# Designing a minibinder against a carboxymuconolactone decarboxylase family protein

The target is a carboxymuconolactone decarboxylase family protein from Balneatrix alpica.

Target sequence: MSRFPYQQLFNSLLTPLVQLEQQLQQCSQAHPQLSFSLLELIRYRVSSLNGCAFCIDMHSKEARHHGESEQRLYGTQVWRDTPYYSALECAALEWAEALTLTEGRVDDETYQRVAAHFPGESLVHLSLAITAINSWNRLERAFKSPVGGYQVGSLG

Starting binder sequence: GADSPEDRARLEKVLRLLEKLFALIEAGDPARRKVAVEVLREARALSQENKVKVINRAVDLAYEREMPGVGMELMYRIIFGNDEDDEKILNQ

Co-folded model of the target and the binder:
């Protein structure tokens, strides 16, 4: 099932990805709209778009641990047609799709709708959070970490 | 910064606590809860550079001990966690 355990390379090749996540987490206080809840919802949605089994499992469990509802997680695949998300959340979900699904262009109308909710630096931040989870998704798909073993609370 | 005496001392402490934590988890010892909270809080207080060293060590230990889930949870909690989440560990 598993391939090369690429996680052994966190102290070398993967260090820049970990540092990116740390920087984004540190900078998030400047942009209150980029809440933990929003970013975890986005990480879950992007992971589902990319078919990353490990990331879907991990981020769904973490979102639930922090109070996210099952219905909101299930609804992310049909977010346009459900009443579960704020306008801010819908804009972030739209942006996640635009930057993850590469078949088309990121057109000006999409940019304008999203930028209205995430102006300036906050949109760069959201974009980097999306690119970061995409990178993790692609690594996990390539190296197939075992799925189902992640347990919130394994430390306690 | 990472080169401050305080940051280096904290790093050394966290690395020792990580070794202890994995041993306690392996033994099923309830003392692991308090040690885990200490690791997480001390690690989050480190500079960015030294946080990465702790994450790297945690993942290496988890791999060596065949506990990859523990390593991934440690990484997640160090990057994204907060004191409120840590309190949940103590209250299990």
């Amino acid at each position: 099932m598993s391939r090369f355990p690429y996680q052994q390379l966190f102290n070398s090749l993967l260090t820049p990805l970990v540092q990116l996540e740390q920087q984004l987490q540190q900078c998030s206080q400047a942009h209150p709209q980029l809440s933990f809840s929003l970013l975890e919802l986005i990480r879950y949605r992007v992971s589902s778009l990319n078919g990353c089994a490990f990331c879907i499992d991990m981020h769904s469990k973490e979102a639930r641990h922090h109070g996210e509802s099952e219905q909101r997680l299930y609804g992310t695949q049909v977010w346009r047609d459900t009443p579960y998300y704020s306008a801010l959340e819908c804009a972030a979900l739209e942006w996640a799709e635009a930057l993850t699904l590469t078949e088309g262009r990121v057109d000006d109308e999409t940019y304008q709708r999203v930028a209205a909710h995430f102006p300036g630096e906050s949109l760069v931040h959201l974009s980097l959070a999306i690119t970061a989870i995409n990178s993790w998704n692609r690594l996990e798909r390539a190296f197939k970490s075992p799925v189902g073993g992640y347990q919130v609370g394994s430390l306690g | 910064g990472a080169d401050s005496p305080e940051d280096r001392a904290r790093l050394e402490k966290v690395l020792r606590l990580l070794e202890k934590l994995f041993a306690l988890i392996e033994a099923g010892d309830p003392a692991r809860r308090k040690v885990a909270v200490e690791v997480l809080r001390e690690a989050r207080a480190l500079s960015q550079e030294n946080k990465v060293k702790v994450i790297n060590r945690a993942v290496d230990l988890a791999y060596e001990r065949e506990m990859p889930g523990v390593g991934m949870e440690l990484m997640y909690r160090i990057i994204f966690g907060n004191d409120e989440d840590d309190e949940k560990i103590l209250n299990q």

All structures and binding outcomes here are computed predictions, not measurements.

## Contacts on binder helices 3, 4 and 5

Trial 1. Do the binder replacements F80A and K88L make for a gain, a loss or no change in binding?

Prediction: A loss. In the starting design, F80 on helix 4 rests against target R43, and K88 on helix 5 hydrogen-bonds to the backbone of target H65. Alanine removes the ring and leucine cannot make that side-chain bond, so either could be responsible. The variant has no reliable placement on the target, and the starting design remains the current lead.

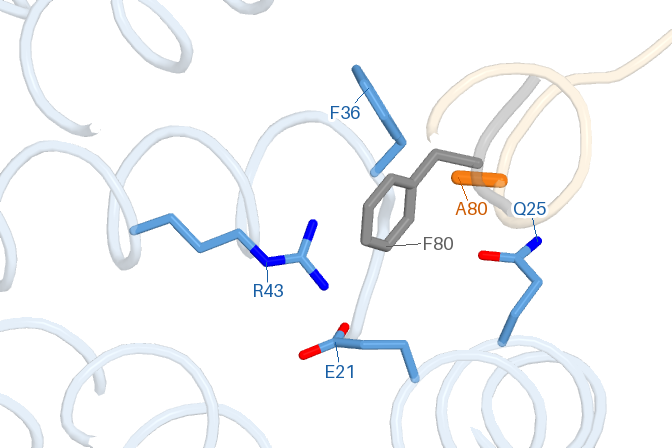
F80A with target E21, Q25, F36 and R43, showing the old side chain in gray, the new one in orange and target residues in blue. Only one of the repeated predictions is pictured each time, with dashes for its possible hydrogen bonds; the text goes by what most predictions agree on, which may be fewer bonds.

Trial 2. Do V59T and K88E help or harm binding?

Prediction: Neither, really. On helix 3, V59 touches target Q7 and F10, while the similarly shaped threonine keeps only F10. Binder E88 still hydrogen-bonds to target H65, though no longer to its backbone. Retaining these partners may explain why even a charge reversal is tolerated. Neither replacement is kept.

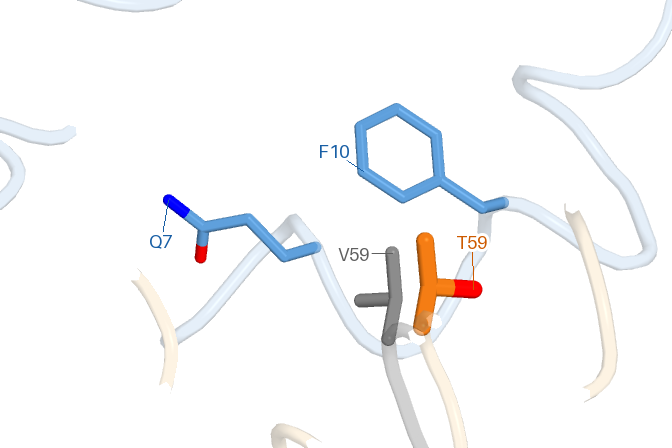
V59T with target Q7 and F10.

Trial 3. True or false: would a variant with E73Y and Y76I outperform the current lead?

Prediction: False, it would underperform. Binder E73 lies along the target's C-terminal loop, hydrogen-bonding to G153 and S154. Binder Y76 meets target F36, E40 and E62, with a hydrogen bond to E40. The pair puts a bulky ring at the loop and removes the ring and hydroxyl at 76. No dependable complex emerges to separate their effects, and both are dropped.

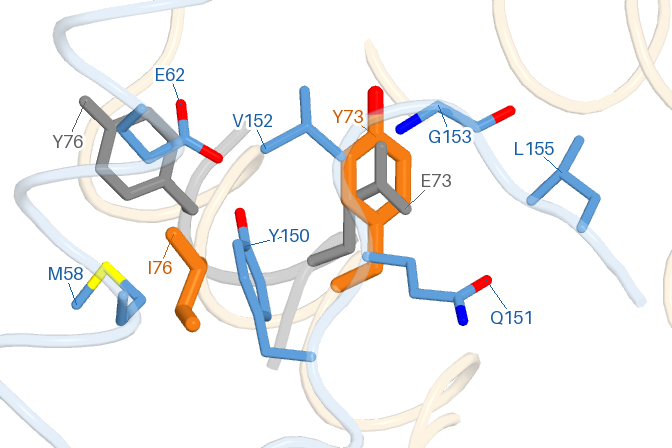
E73Y and Y76I with target M58, E62, Y150, V152 and L155.

## Helix 4 against the target's helices

Trial 4. How would you characterise the impact of F80Y on the bound state?

Prediction: The bound state is greatly stabilised. Binder F80 simply leans on target R43. Tyrosine hydrogen-bonds to R43 and to both the side chain and backbone of target E21, while packing against target Q25 and F36. The added hydroxyl appears to suit a site with polar partners around an aromatic ring. This variant becomes the current lead.

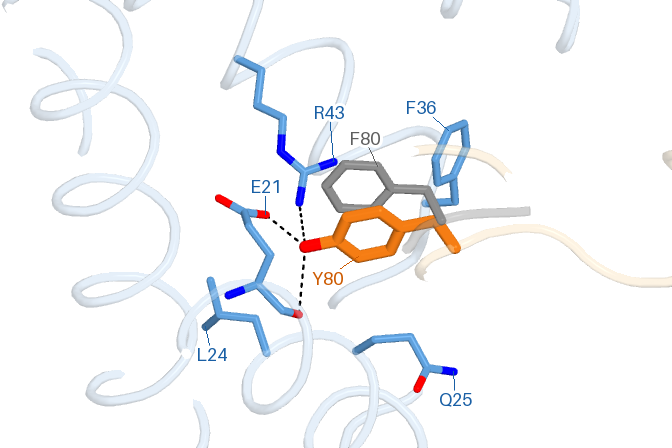
F80Y with target E21, L24, Q25, F36 and R43.

Trial 5. Will the target be bound less tightly after Y76R?

Prediction: Yes, much less tightly. In the current lead, Y76 nestles among target F36, E40, M58, H59 and E62 and hydrogen-bonds to E40 and R43. Arginine forms salt bridges with E40 and E62, but loses F36 and H59 and brings positive charge close to R43. The new ion pairs probably cannot repay the lost aromatic fit and the repulsion. Y76 stays.

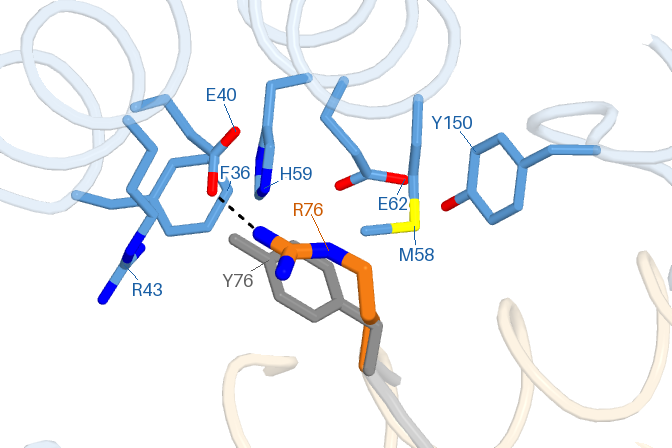
Y76R with target F36, E40, R43, M58, H59 and E62.

Trial 6. Does R77P make this a worse binder than the current lead?

Prediction: Yes, it binds far worse. Binder R77 forms a salt bridge with target E62, whereas proline makes no lasting contact. Proline also lacks the backbone NH that a helix uses for hydrogen bonding, so distortion of helix 4 may add to the cost. R77 stays.

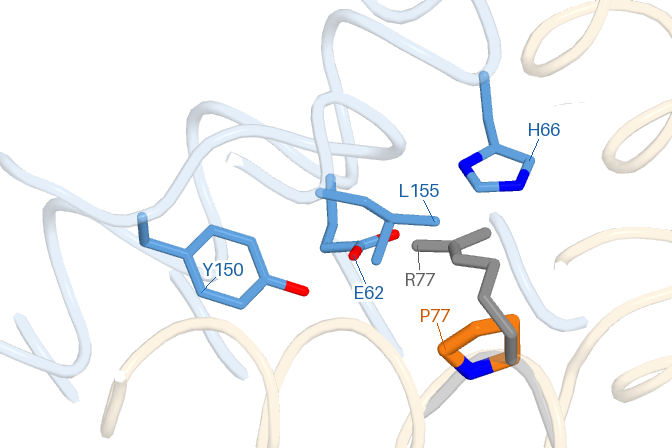
R77P with target E62, H66, Y150 and L155.

## The target's C-terminal loop

Trial 7. Are E73N and L90V together a gain, a loss or neutral for binding?

Prediction: A loss. Asparagine at binder position 73 trades the hydrogen bonds to target G153 and S154 for one to the backbone of Q151. On helix 5, L90 covers target G153 and L155, but the shorter valine has no persistent contact. Reduced nonpolar coverage of the loop is a plausible cause, though neither replacement is tested alone. Both are discarded.

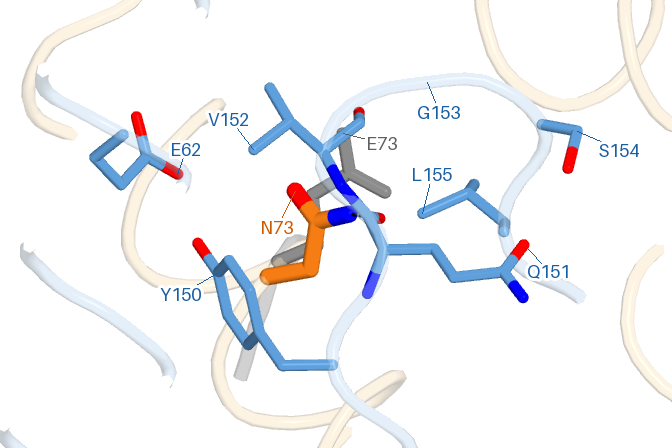
E73N with target Y150, Q151, V152, G153, S154 and L155.

Trial 8. Do G69E and E73L help or harm binding?

Prediction: They help. Binder G69 only grazes the loop, while glutamate packs against target G149 and Y150. Leucine at 73 gives up the glutamate's hydrogen bonds and sits against target Y150, V152 and L155. A nonpolar side chain plausibly suits these neighbours, and the lost bonds appear dispensable, but credit belongs to the pair. Both enter the current lead.

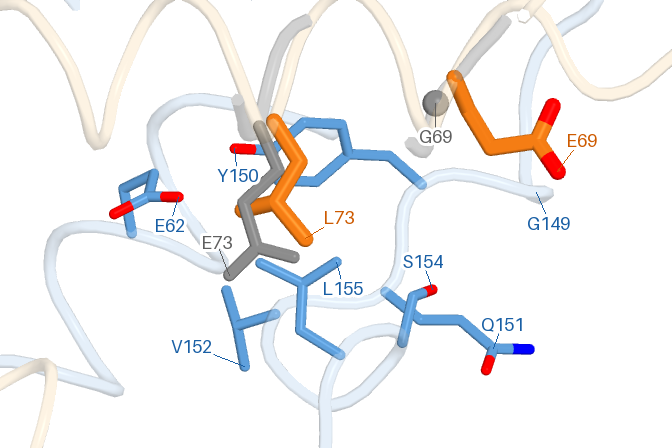
E73L and G69E with target G149, Y150, V152, S154 and L155.

## The target helix around Q22, and the loop at Y150

Trial 9. True or false: would a variant with A36V and I79Q outperform the current lead?

Prediction: False, it would fall far short. Binder position 36, on helix 2, touches target L155 as either alanine or valine. Binder I79 spans target E21, Q22 and Q25, while glutamine keeps only Q22, adding a hydrogen bond to its backbone. Narrower packing may be the cost, although valine could also disturb the loop, where several contacts shift. Neither is kept.

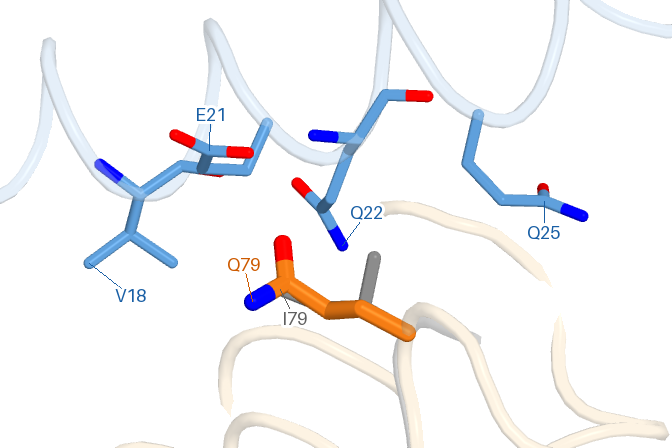
I79Q with target V18, E21, Q22 and Q25.

Trial 10. What do Q48E and I79R do to the bound state?

Prediction: The bound state is strongly destabilised. Q48, on binder helix 3, hydrogen-bonds to target Q22 and Q26, close to where I79 packs. Both replacements introduce charge at this patch, and arginine removes a compact hydrophobic side chain. The variant finds no convincing docked position, so the cause remains uncertain. The current lead stands.

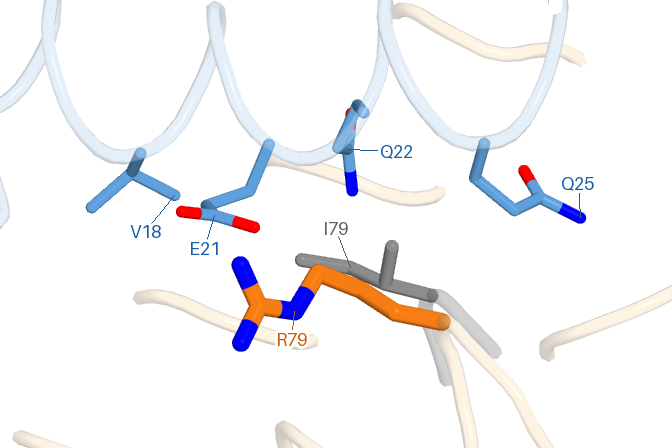
I79R with target V18, E21, Q22 and Q25.

Trial 11. Will the target be held less tightly after E69R?

Prediction: Yes, less tightly. Arginine keeps the glutamate's contacts with target G149 and Y150, reaches target F54 and hydrogen-bonds to the backbone of G148. Those additions do not explain the decline. Binder R32 and R33 lose their hydrogen bonds to target G156, so the cost may lie at the far end of the loop. E69 stays.

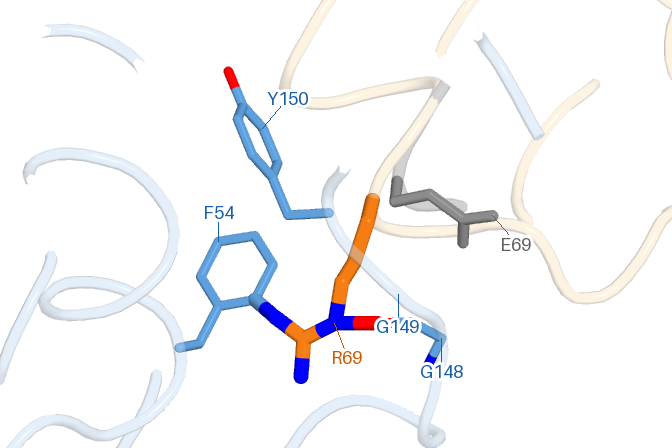
E69R with target F54, G148, G149 and Y150.

Trial 12. Do Q48P and M75I make this a worse binder than the current lead?

Prediction: No, it binds better. Proline at binder position 48 gives up the hydrogen bonds to target Q22 and Q26 and hardly reaches either. Isoleucine at 75 touches target F10, as methionine does. Along binder helix 3, V52 gains target Q19, and V59 exchanges F10 for Q8 and N11. The helix may be settling more favourably, but neither replacement can be singled out. Both join the current lead.

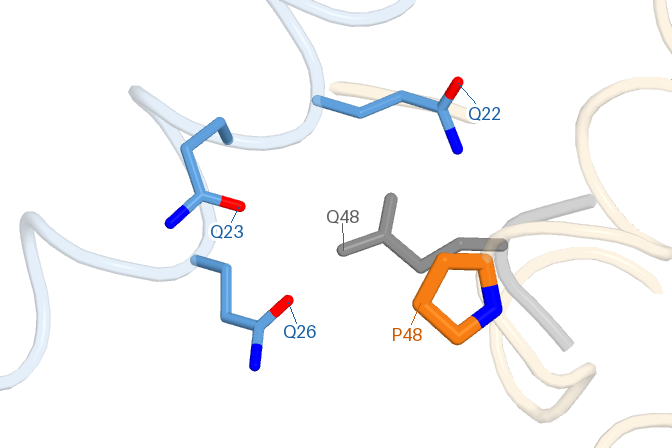
Q48P with target Q22, Q23 and Q26.

## The target-facing sides of helices 3 and 4

Trial 13. Is Y76S a gain, a loss or neutral for binding?

Prediction: A large loss, with no trustworthy bound arrangement. Serine retains a hydroxyl, but is probably too short to reach target E40 and R43 or to fill the space among target F36, M58 and H59. The tyrosine's size therefore seems essential, and Y76 stays.

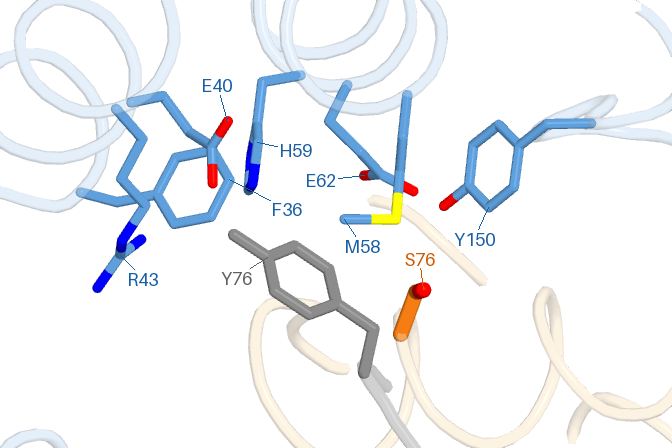
Y76S with target F36, E40, R43, M58, H59 and E62.

Trial 14. Do V52K and Y76P help or harm binding?

Prediction: They harm it severely. Lysine puts a long, charged side chain where binder V52 meets target Q19. Proline removes the ring and hydroxyl of Y76 and may bend helix 4. No credible complex results. Losing the tyrosine could be enough to explain this, so little is learned about position 52. Both are dropped.

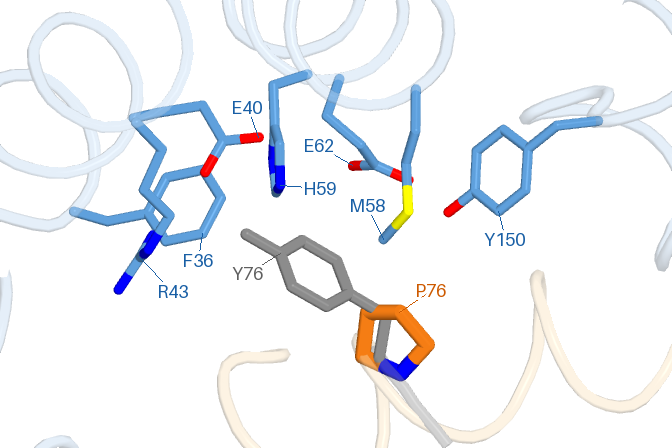
Y76P, laid onto the earlier design's pose, with target F36, E40, R43, M58, H59 and E62.

Trial 15. True or false: would the I55V variant outperform the current lead?

Prediction: False, the two would roughly tie. Binder I55 packs against target V18, while valine, one carbon smaller, only brushes it. This hydrophobic contact seems to contribute little. The current lead keeps I55.

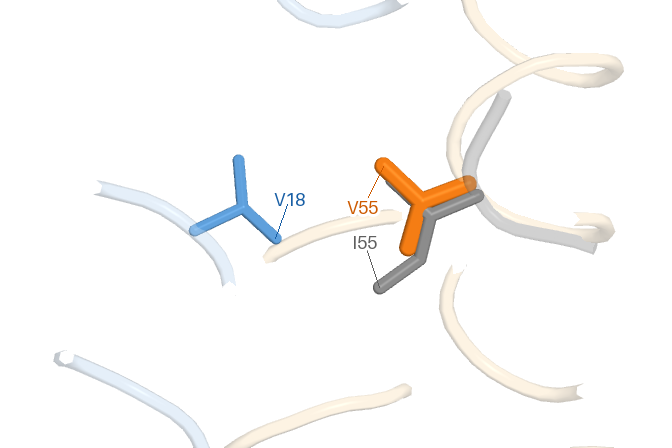
I55V with target V18.

Trial 16. How do L73F and L74I affect the bound state?

Prediction: The bound state is strongly destabilised. Phenylalanine at binder position 73 keeps target V152 and picks up G153, but loses Y150 and L155. Isoleucine at 74 loses the leucine's hold on target L155, and binder R33 lets go of G156. The loop seems sensitive to shape as well as hydrophobicity, though the replacements cannot be judged separately. Neither is kept.

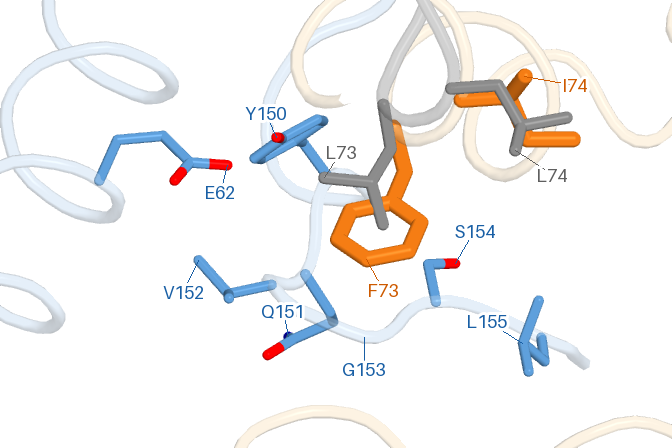
L73F and L74I with target Y150, V152, G153 and L155.

## The whole interface

The best design overall comes from trial 12 and carries Q48P, G69E, E73L, M75I and F80Y. It is predicted to bind far better than the starting design, with a confidently modelled interface.

Final binder sequence: GADSPEDRARLEKVLRLLEKLFALIEAGDPARRKVAVEVLREARALSPENKVKVINRAVDLAYEREMPEVGMLLIYRIIYGNDEDDEKILNQ

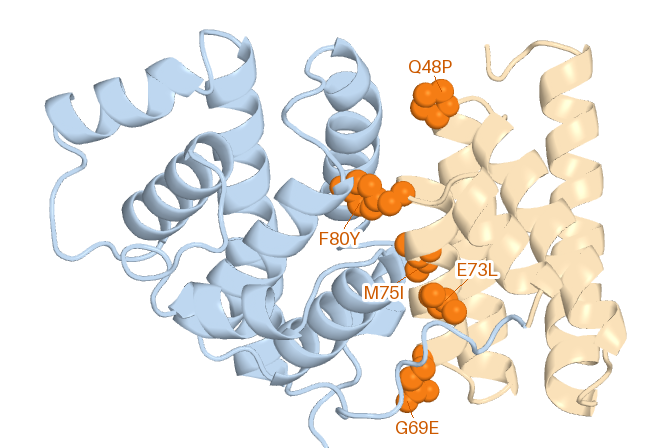
The final complex, with the target in pale blue, the binder in pale orange and side chains that differ from the start as orange spheres.

The predictions favour an interface built on binder helix 4. Tyrosines at 76 and 80 combine aromatic packing with hydrogen bonds, Y76 to target E40 and R43, and Y80 to target E21 and R43. Arginine at 77 pairs with target E62. Isoleucine at 79 is preferred against target E21 and Q22, though its alternatives appear only in paired replacements.

At the target's C-terminal loop, the favoured combination is glutamate at binder position 69 with leucines at 73 and 74, covering target G149, Y150, V152 and L155. Binder R32 and R33 hold the terminal G156. Binder positions 55, 59 and 88 look more forgiving, and position 48 can do without its hydrogen bonds when proline there is paired with I75.

The predictions argue against giving up either tyrosine, putting proline at 76 or 77, or placing arginine at 69 or 76. Paired trials also suggest caution with aromatic rings at 73 and polar side chains at 79. A new hydrogen bond or salt bridge looks most useful when it preserves the packing around it.